# Designing an antibody against a DUF1858 protein

The starting design is an antibody Fv, with heavy (HC) and light (LC) chains, set against helices and loops of a DUF1858 domain-containing protein from Thermodesulfobacteriota. All structures and outcomes here come from computation, not measurement.

Target: MSQGEAKQGLSGQSIVLDVIYQHRQTEAVFKDYERQTGRCICCQSLFDTLEQAAQAHGLDLAELLARLRAAIAAGPTK

Starting design: VH: EVTLKESGPALVKPTQTLTLTCTFSGFSISKDEFEAGWIRQPPGKALEWLANIDSDDDKVYNPSLKNRLTISKDTSKNQVVLTMTNMDPVDTATYYCARGFRNVLYVWGQGTMVTVSS VL: DIQMTQSPSSLSASVGDRVTITCLASEDISNKLAWYQQKPGKAPKLLIYAASNLLSGVPSRFSGSGSGTDYTLTISSLQPEDFATYYCQQAYSSVITFGGGTKVEIK

A model of the two together, with the target as the first chain:
């Protein structure tokens, strides 16, 4: 299953843009944080690692990774 | 976790054709969206962009070199390939591949040095 | 092609100095400008995109500014690790062009 490889590779060193490129459904996770914080992560941290983006936007990295992994495992849905 | 690595000959004779490959790891060029390009740098000189290709197979070439350049994808090997014909000693440079987004080159390979001499 | 004229081509400065590097585009590029740092023997590294957006890992002493055709990279207090060559690059046209580079030497 191609999704298993992406889940194993996801880490704080993954680049925001690359996560979205590989799993478009993950964009919704970043948009949910934007609604909460008022800051556009995809505008301001697109080329940052997940660790850098979390630090810059006051996010919990462990929570961010968990939500991204859940979105990847669920696959593209409405 | 996405990495890219340039491969090709270190030495090329004048008039020969250079073939360079950029191998992606942790990413599928057949399934995933992407933009990738090639840039070169002669020793001690400025960066010069060569070509870009994207996941839709749209290609753009440096106009001053476009008659010599071909960029392509080899999806079976997960590689972007650059060929450059009629090599000359002035083409001696470090050749980089890079990942792009809207023409911003946000991740670069380590580069590979190509020397063109008799 | 959009030509990028970068100045100066080299400069020497002391630790703590304010350093300014300029980049002039031959036409309006609508803030679609990137700055790269390159240390000897290494690949370039993206510092700034869209004229003024720093990557989070880039020290806050770096800043980008400008609009239209005129763009500037500023290092507010030069540090020993900033010894490098800096390139601007327009991202407006699909035909990518770089400035000629600015070598920063610490004296």
């Amino acid at each position: 299953m191609s999704q298993g490889e992406a889940k194993q590779g996801l880490s704080g060193q993954s680049i925001v843009l690359d996560v979205i490129y590989q799993h478009r459904q993950t964009e919704a996770v970043f948009k949910d944080y934007e609604r909460q914080t008022g800051r556009c992560i995809c505008c301001q941290s697109l080329f940052d690692t997940l660790e850098q983006a979390a630090q810059a936007h006051g996010l919990d990295l462990a929570e961010l990774l968990a939500r991204l992994r859940a979105a990847i495992a669920a696959g593209p849905t409405k | 976790e996405v990495t890219l690595k340039e491969s090709g000959p270190a030495l090329v004779k004048p008039t020969q054709t250079l073939t360079l490959t950029c191998t992606f790891s942790g990413f599928s060029i057949s399934k995933d969206e992407f933009e990738a390009g090639w840039i070169r740098q002669p020793p001690g000189k400025a960066l010069e962009w060569l070509a870009n290709i994207d996941s839709d197979d749209d290609k753009v070439y440096n106009p001053s070199l476009k008659n010599r350049l071909t960029i392509s994808k080899d999806t079976s090997k997960n590689q972007v390939v650059l060929t450059m014909t009629n090599m000359d000693p002035v083409d001696t440079a470090t050749y980089y591949c890079a990942r792009g987004f809207r023409n911003v080159l946000y991740v670069w390979g380590q580069g590979t040095m190509v020397t063109v001499s008799s | 092609d959009i030509q990028m004229t970068q100045s100066p081509s080299s400069l020497s400065a002391s630790v703590g100095d304010r350093v300014t590097i300029t980049c002039l585009a031959s036409e309006d590029i609508s803030n679609k400008l990137a700055w790269y740092q390159q240390k000897p023997g290494k690949a370039p590294k993206l510092l700034i995109y869209a004229a003024s957006n720093l990557l989070s890992g880039v020290p806050s002493r770096f800043s980008g500014s400008g609009s239209g055709t005129d763009y500037t990279l500023t290092i507010s207090s030069l540090q020993p690790e900033d010894f490098a060559t800096y390139y601007c690059q327009q991202a407006y046209s699909s035909v990518i062009t770089f400035g000629g580079g600015t070598k920063v030497e610490i004296k």

Numbering runs sequentially along each chain. HC Phe101, Val104 and Tyr106 and LC Leu46, Tyr49 and Leu55 surround target Phe47. HC Arg99 pairs with target Asp18, while CDR-H1 lies along target Tyr21, Gln22 and Arg24.

## Candidate 1

What do HC K31I and E33D do? In CDR-H1, Lys31 has no consistent contact, while Glu33 rests against target Tyr21 and forms a salt bridge with Arg24.

Result: The candidate ranks worse than the start and cannot be placed reliably. The shorter aspartate may struggle to reach Arg24, though either replacement could be responsible.

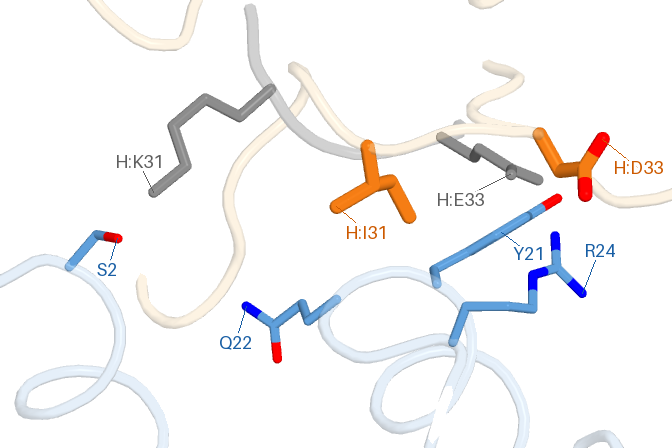
HC E33D and K31I overlaid on the earlier pose near target Tyr21 and Arg24, with old side chains gray, new ones orange and target residues blue. Only one of the repeated predictions is pictured each time, with dashes for its possible hydrogen bonds; a bond that most other predictions lack is treated as absent in the text.

## Candidate 2

HC Arg99, in CDR-H3, forms a salt bridge with target Asp18. What happens with R99N?

Result: The modelled interface deteriorates, leaving no dependable pose. Short, neutral asparagine probably cannot replace the charge pairing.

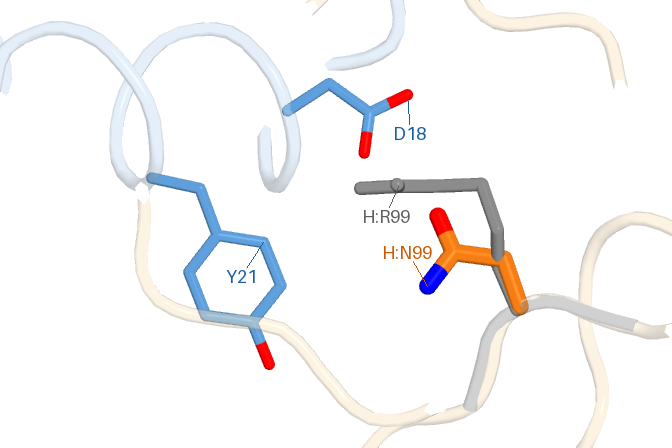
HC R99N overlaid on the earlier pose near target Asp18 and Tyr21.

## Candidate 3

How do HC F101H and LC Y49W fare? Phe101, in CDR-H3, touches target Leu17, Tyr21, Leu46 and Phe47. Framework Tyr49 meets target Phe47 and hydrogen-bonds to the backbone of Cys43 and Gln44.

Result: The pair ranks better and becomes the current lead. His101 hydrogen-bonds to Tyr21 and keeps the other three contacts. Trp49 gives up the hydrogen bonds and lies against target Cys43, Gln44, Leu46 and Phe47. The new polar bond, the broader ring or both may help.

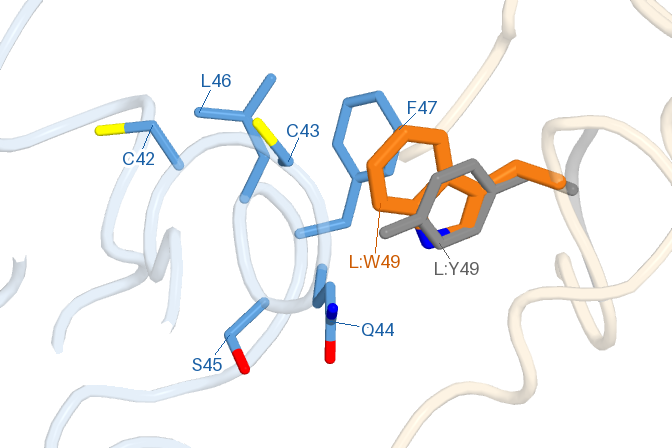
LC Y49W beside target Cys43, Gln44, Leu46 and Phe47.

## Candidate 4

What follows from HC G26S with LC W49V? The backbone of Gly26, in CDR-H1, hydrogen-bonds to target Gln22, and Trp49 covers target Cys43, Gln44, Leu46 and Phe47.

Result: These replacements are predicted to destabilize the complex greatly, and its arrangement becomes uncertain. Valine likely covers too little surface, and serine may also strain the loop.

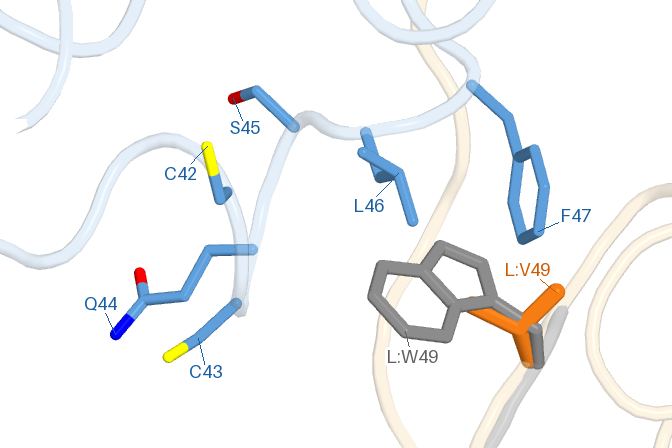
LC W49V overlaid on the earlier pose near target Cys43, Gln44 and Phe47.

## Candidate 5

What about HC E35L and Y106W? Glu35, in CDR-H1, only grazes target Tyr21. Tyr106, in CDR-H3, contacts target Ile15, Leu17 and Phe47 and hydrogen-bonds to Asp18.

Result: The candidate ranks far worse, without a reliable placement. Tryptophan's bulk and missing hydroxyl are plausible causes, but E35L may contribute.

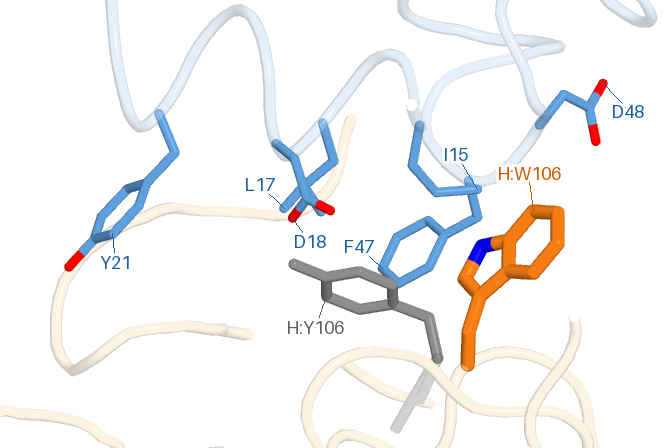
HC Y106W beside target Ile15, Leu17, Asp18 and Phe47.

## Candidate 6

In the current lead, HC Glu33 touches target Tyr21 and shares a backbone hydrogen bond with it. What does E33R change?

Result: The ranking is about the same, so the lead stays. Arg33 still touches Tyr21 but loses the backbone bond and approaches the like charge of target Arg24. Glu33 has no salt bridge in this lead's model, so there may be little to lose.

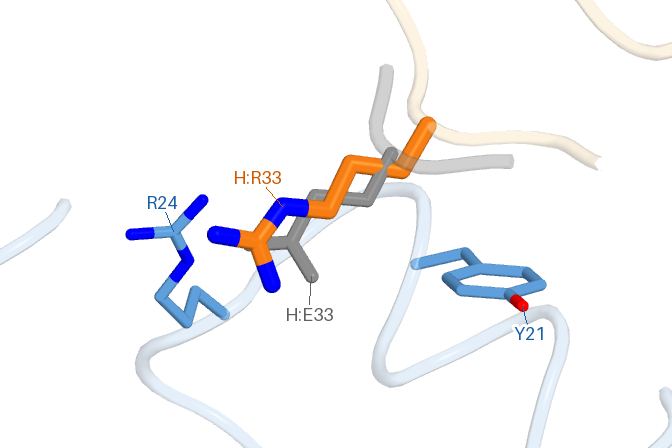
HC E33R beside target Tyr21 and Arg24.

## Candidate 7

LC Ser56, in CDR-L2, hydrogen-bonds to target Asp48 through both backbone and side chain, and touches Gln52. How does S56G compare?

Result: The modelled interface improves, and Gly56 joins the lead. Its backbone bonds to both Asp48 and Gln52. Removing the side chain may let the loop settle closer.

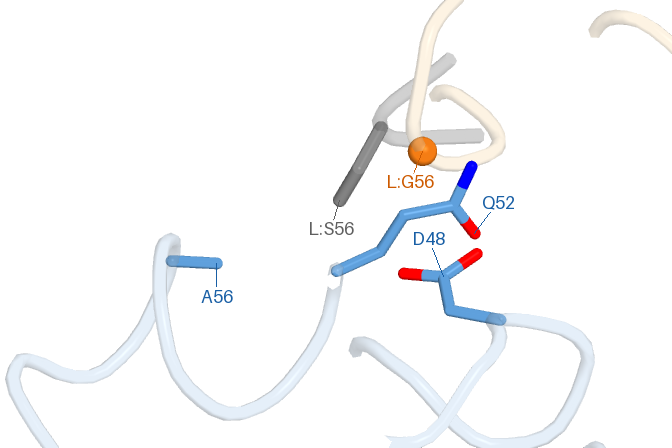
LC S56G beside target Asp48, Gln52 and Ala56.

## Candidate 8

What comes of HC R99W and V104L, both in CDR-H3? Arg99 pairs with target Asp18, and Val104 leans on target Phe47.

Result: The modelled interface deteriorates sharply, and no clear pose emerges. Losing the salt bridge is the likely cause, as with R99N, while leucine's own effect is unknown.

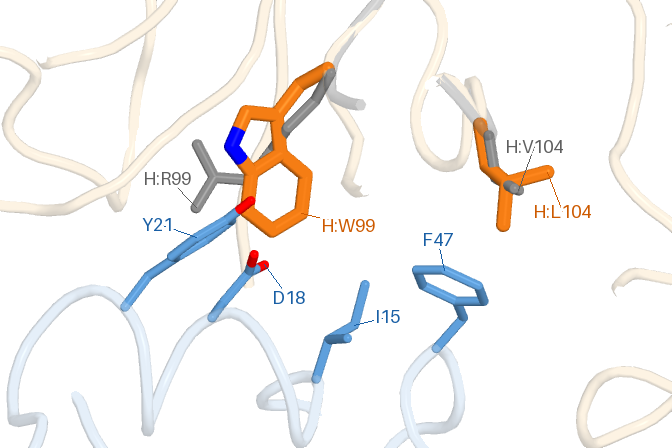
HC R99W and V104L overlaid on the earlier pose near target Asp18 and Phe47.

## Candidate 9

How does HC E33R do alongside LC G56I? In this lead, Glu33 has both its Tyr21 contacts and a salt bridge to target Arg24. Gly56 bonds to target Asp48 and Gln52.

Result: The combination ranks worse. Arg33 keeps the Tyr21 contacts but faces Arg24 with a like charge. Ile56 touches target Asp48, Gln52 and Ala56 but loses the bond to Gln52. Elsewhere, HC Phe27 gains contact with target Tyr21, and LC Asn53 loses its bond to the backbone of target Cys43. The added packing apparently cannot offset the polar losses.

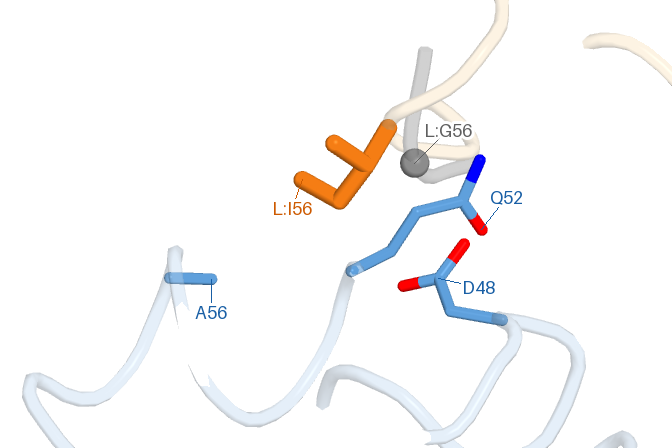
LC G56I beside target Asp48, Gln52 and Ala56.

## Candidate 10

HC Phe34, in CDR-H1, brushes target Tyr21, while HC Arg99 pairs with target Asp18. What is the effect of F34G with R99F?

Result: The pair is predicted to destabilize the complex severely, leaving its geometry unresolved. Phenylalanine cannot supply the charge, and glycine may loosen CDR-H1.

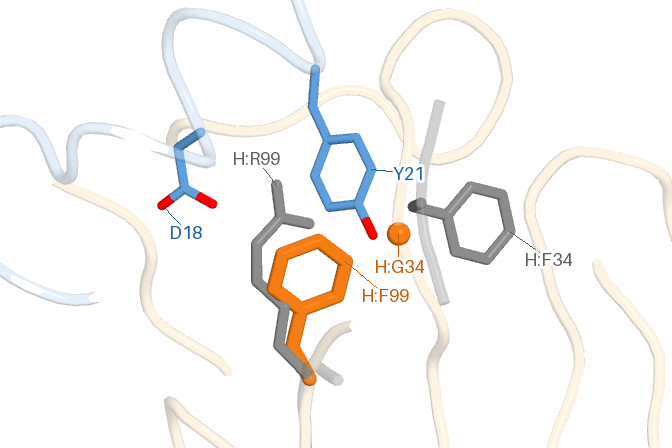
HC R99F and F34G overlaid on the earlier pose near target Asp18 and Tyr21.

## Candidate 11

Where do HC V104Y and Y106D rank? Both original residues touch target Phe47, and Tyr106 also meets Ile15, Leu17 and Asp18.

Result: They rank far worse, with no trustworthy pose. Aspartate probably sacrifices packing and repels Asp18, while tyrosine at 104 may crowd Phe47.

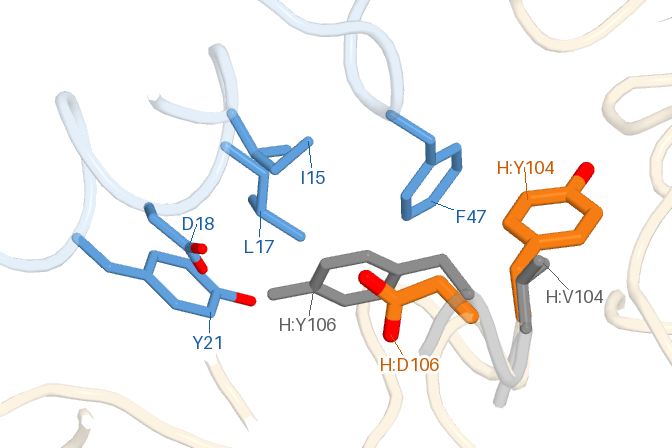
HC Y106D and V104Y beside target Ile15, Leu17, Asp18 and Phe47.

## Candidate 12

What happens with HC V104I and LC I96P? Val104 sits against target Phe47, whereas Ile96, in CDR-L3, makes no lasting target contact.

Result: The replacements are predicted to stabilize the complex, and both enter the lead. Ile104 still touches Phe47, and Pro96 has no consistent contact, so the contacts do not explain the gain. A snugger fit or a stiffer loop is possible.

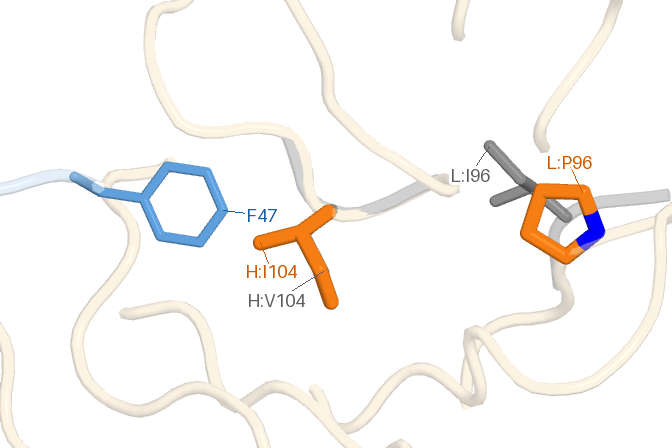
HC V104I and LC I96P with target Phe47.

## Candidate 13

What if HC H101F and LC G56S restore two starting residues? His101 bonds to target Tyr21 and touches Leu17, Leu46 and Phe47. Gly56 bonds to target Asp48 and Gln52.

Result: The modelled interface deteriorates. Phe101 keeps the packing but loses the Tyr21 bond. Ser56 regains its side-chain bond to Asp48 but merely touches Gln52. Given candidate 7, serine alone could explain the decline, so histidine's value remains uncertain.

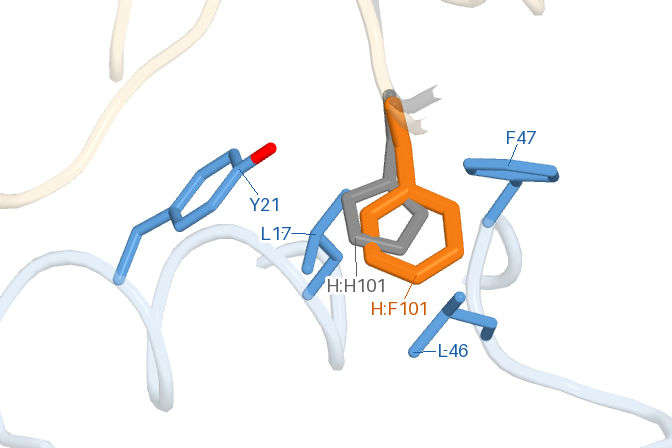
HC H101F beside target Leu17, Tyr21, Leu46 and Phe47.

## Candidate 14

How do HC F27L and Y106T compare with the lead? Phe27, in CDR-H1, rests on target Gln22, and Tyr106 spans target Ile15, Leu17, Asp18 and Phe47.

Result: The candidate ranks far worse and cannot be positioned with confidence. Threonine is probably too short to span that patch, though F27L may also cost something.

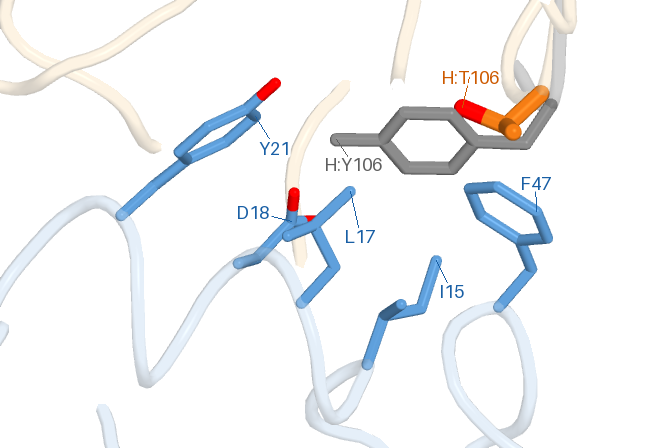
HC Y106T overlaid on the earlier pose near target Ile15, Leu17, Asp18 and Phe47.

## Candidate 15

What do HC Y106E and LC G56N bring? Tyr106 covers the target's hydrophobic patch and bonds to Asp18, while Gly56 bonds to target Asp48 and Gln52.

Result: The modelled interface deteriorates greatly, with no settled pose. Glutamate would put a negative charge near Asp18 and hydrophobic side chains, and asparagine may disturb CDR-L2.

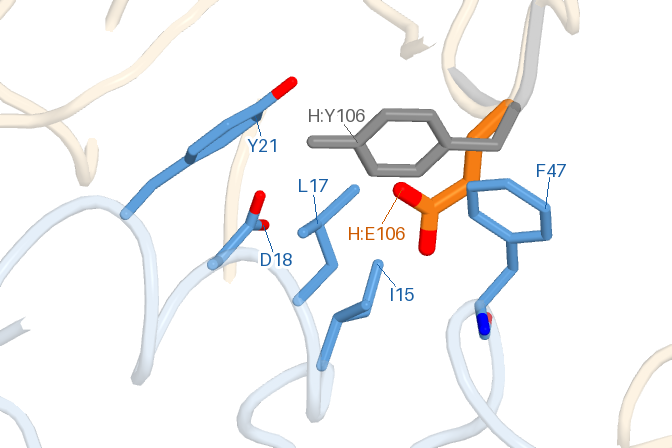
HC Y106E overlaid on the earlier pose near target Ile15, Leu17, Asp18 and Phe47.

## Candidate 16

How does HC E33R alone fare in the current lead? Here Glu33 touches target Tyr21, bonds to its backbone and pairs with Arg24.

Result: It ranks worse. Arg33 retains only the packing against Tyr21, and HC Gly100 also loses its backbone hydrogen bond to that residue. Unlike candidate 6, this one gives up a salt bridge, which may explain the difference.

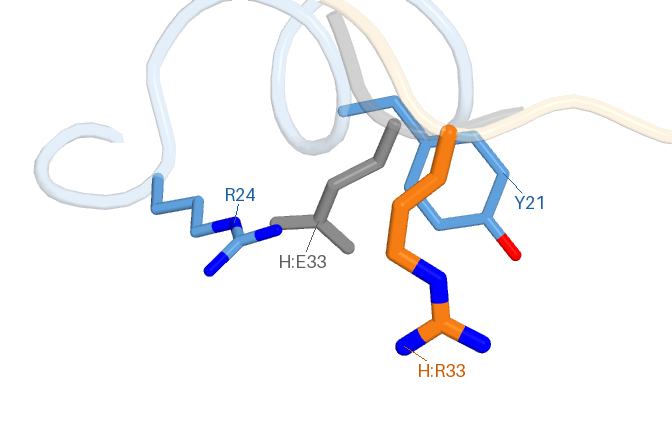
HC E33R beside target Tyr21 and Arg24.

## The final design

Candidate 12 is the best overall, carrying HC F101H and V104I with LC Y49W, S56G and I96P. It ranks far better than the start, and its interface is predicted with moderate confidence.

Final design: VH: EVTLKESGPALVKPTQTLTLTCTFSGFSISKDEFEAGWIRQPPGKALEWLANIDSDDDKVYNPSLKNRLTISKDTSKNQVVLTMTNMDPVDTATYYCARGHRNILYVWGQGTMVTVSS VL: DIQMTQSPSSLSASVGDRVTITCLASEDISNKLAWYQQKPGKAPKLLIWAASNLLGGVPSRFSGSGSGTDYTLTISSLQPEDFATYYCQQAYSSVPTFGGGTKVEIK

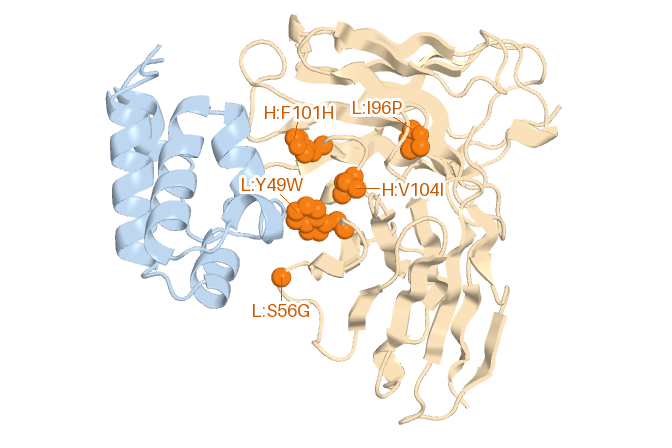
The final complex, with the target pale blue, the binder pale orange and side chains that differ from the start as orange spheres.

## What does this target want from a binder?

The predictions favor a hydrophobic enclosure for target Phe47, bordered by polar contacts. In the best design, HC His101, Ile104 and Tyr106 and LC Leu46, Trp49 and Leu55 form that enclosure. His101, Ile104 and Trp49 each arrive with a second replacement, so none earns separate credit.

Target Asp18 appears to want positively charged HC Arg99 and the hydroxyl of HC Tyr106, whose ring also covers target Ile15 and Leu17. Target Arg24 favors glutamate at HC 33. At LC 56, glycine does best, offering backbone bonds to target Asp48 and Gln52.

The models argue against replacing HC Arg99 or reversing the charge at HC 33. On the evidence of paired replacements, they also discourage changing HC Tyr106, shrinking LC Trp49 to valine or adding bulk at LC 56.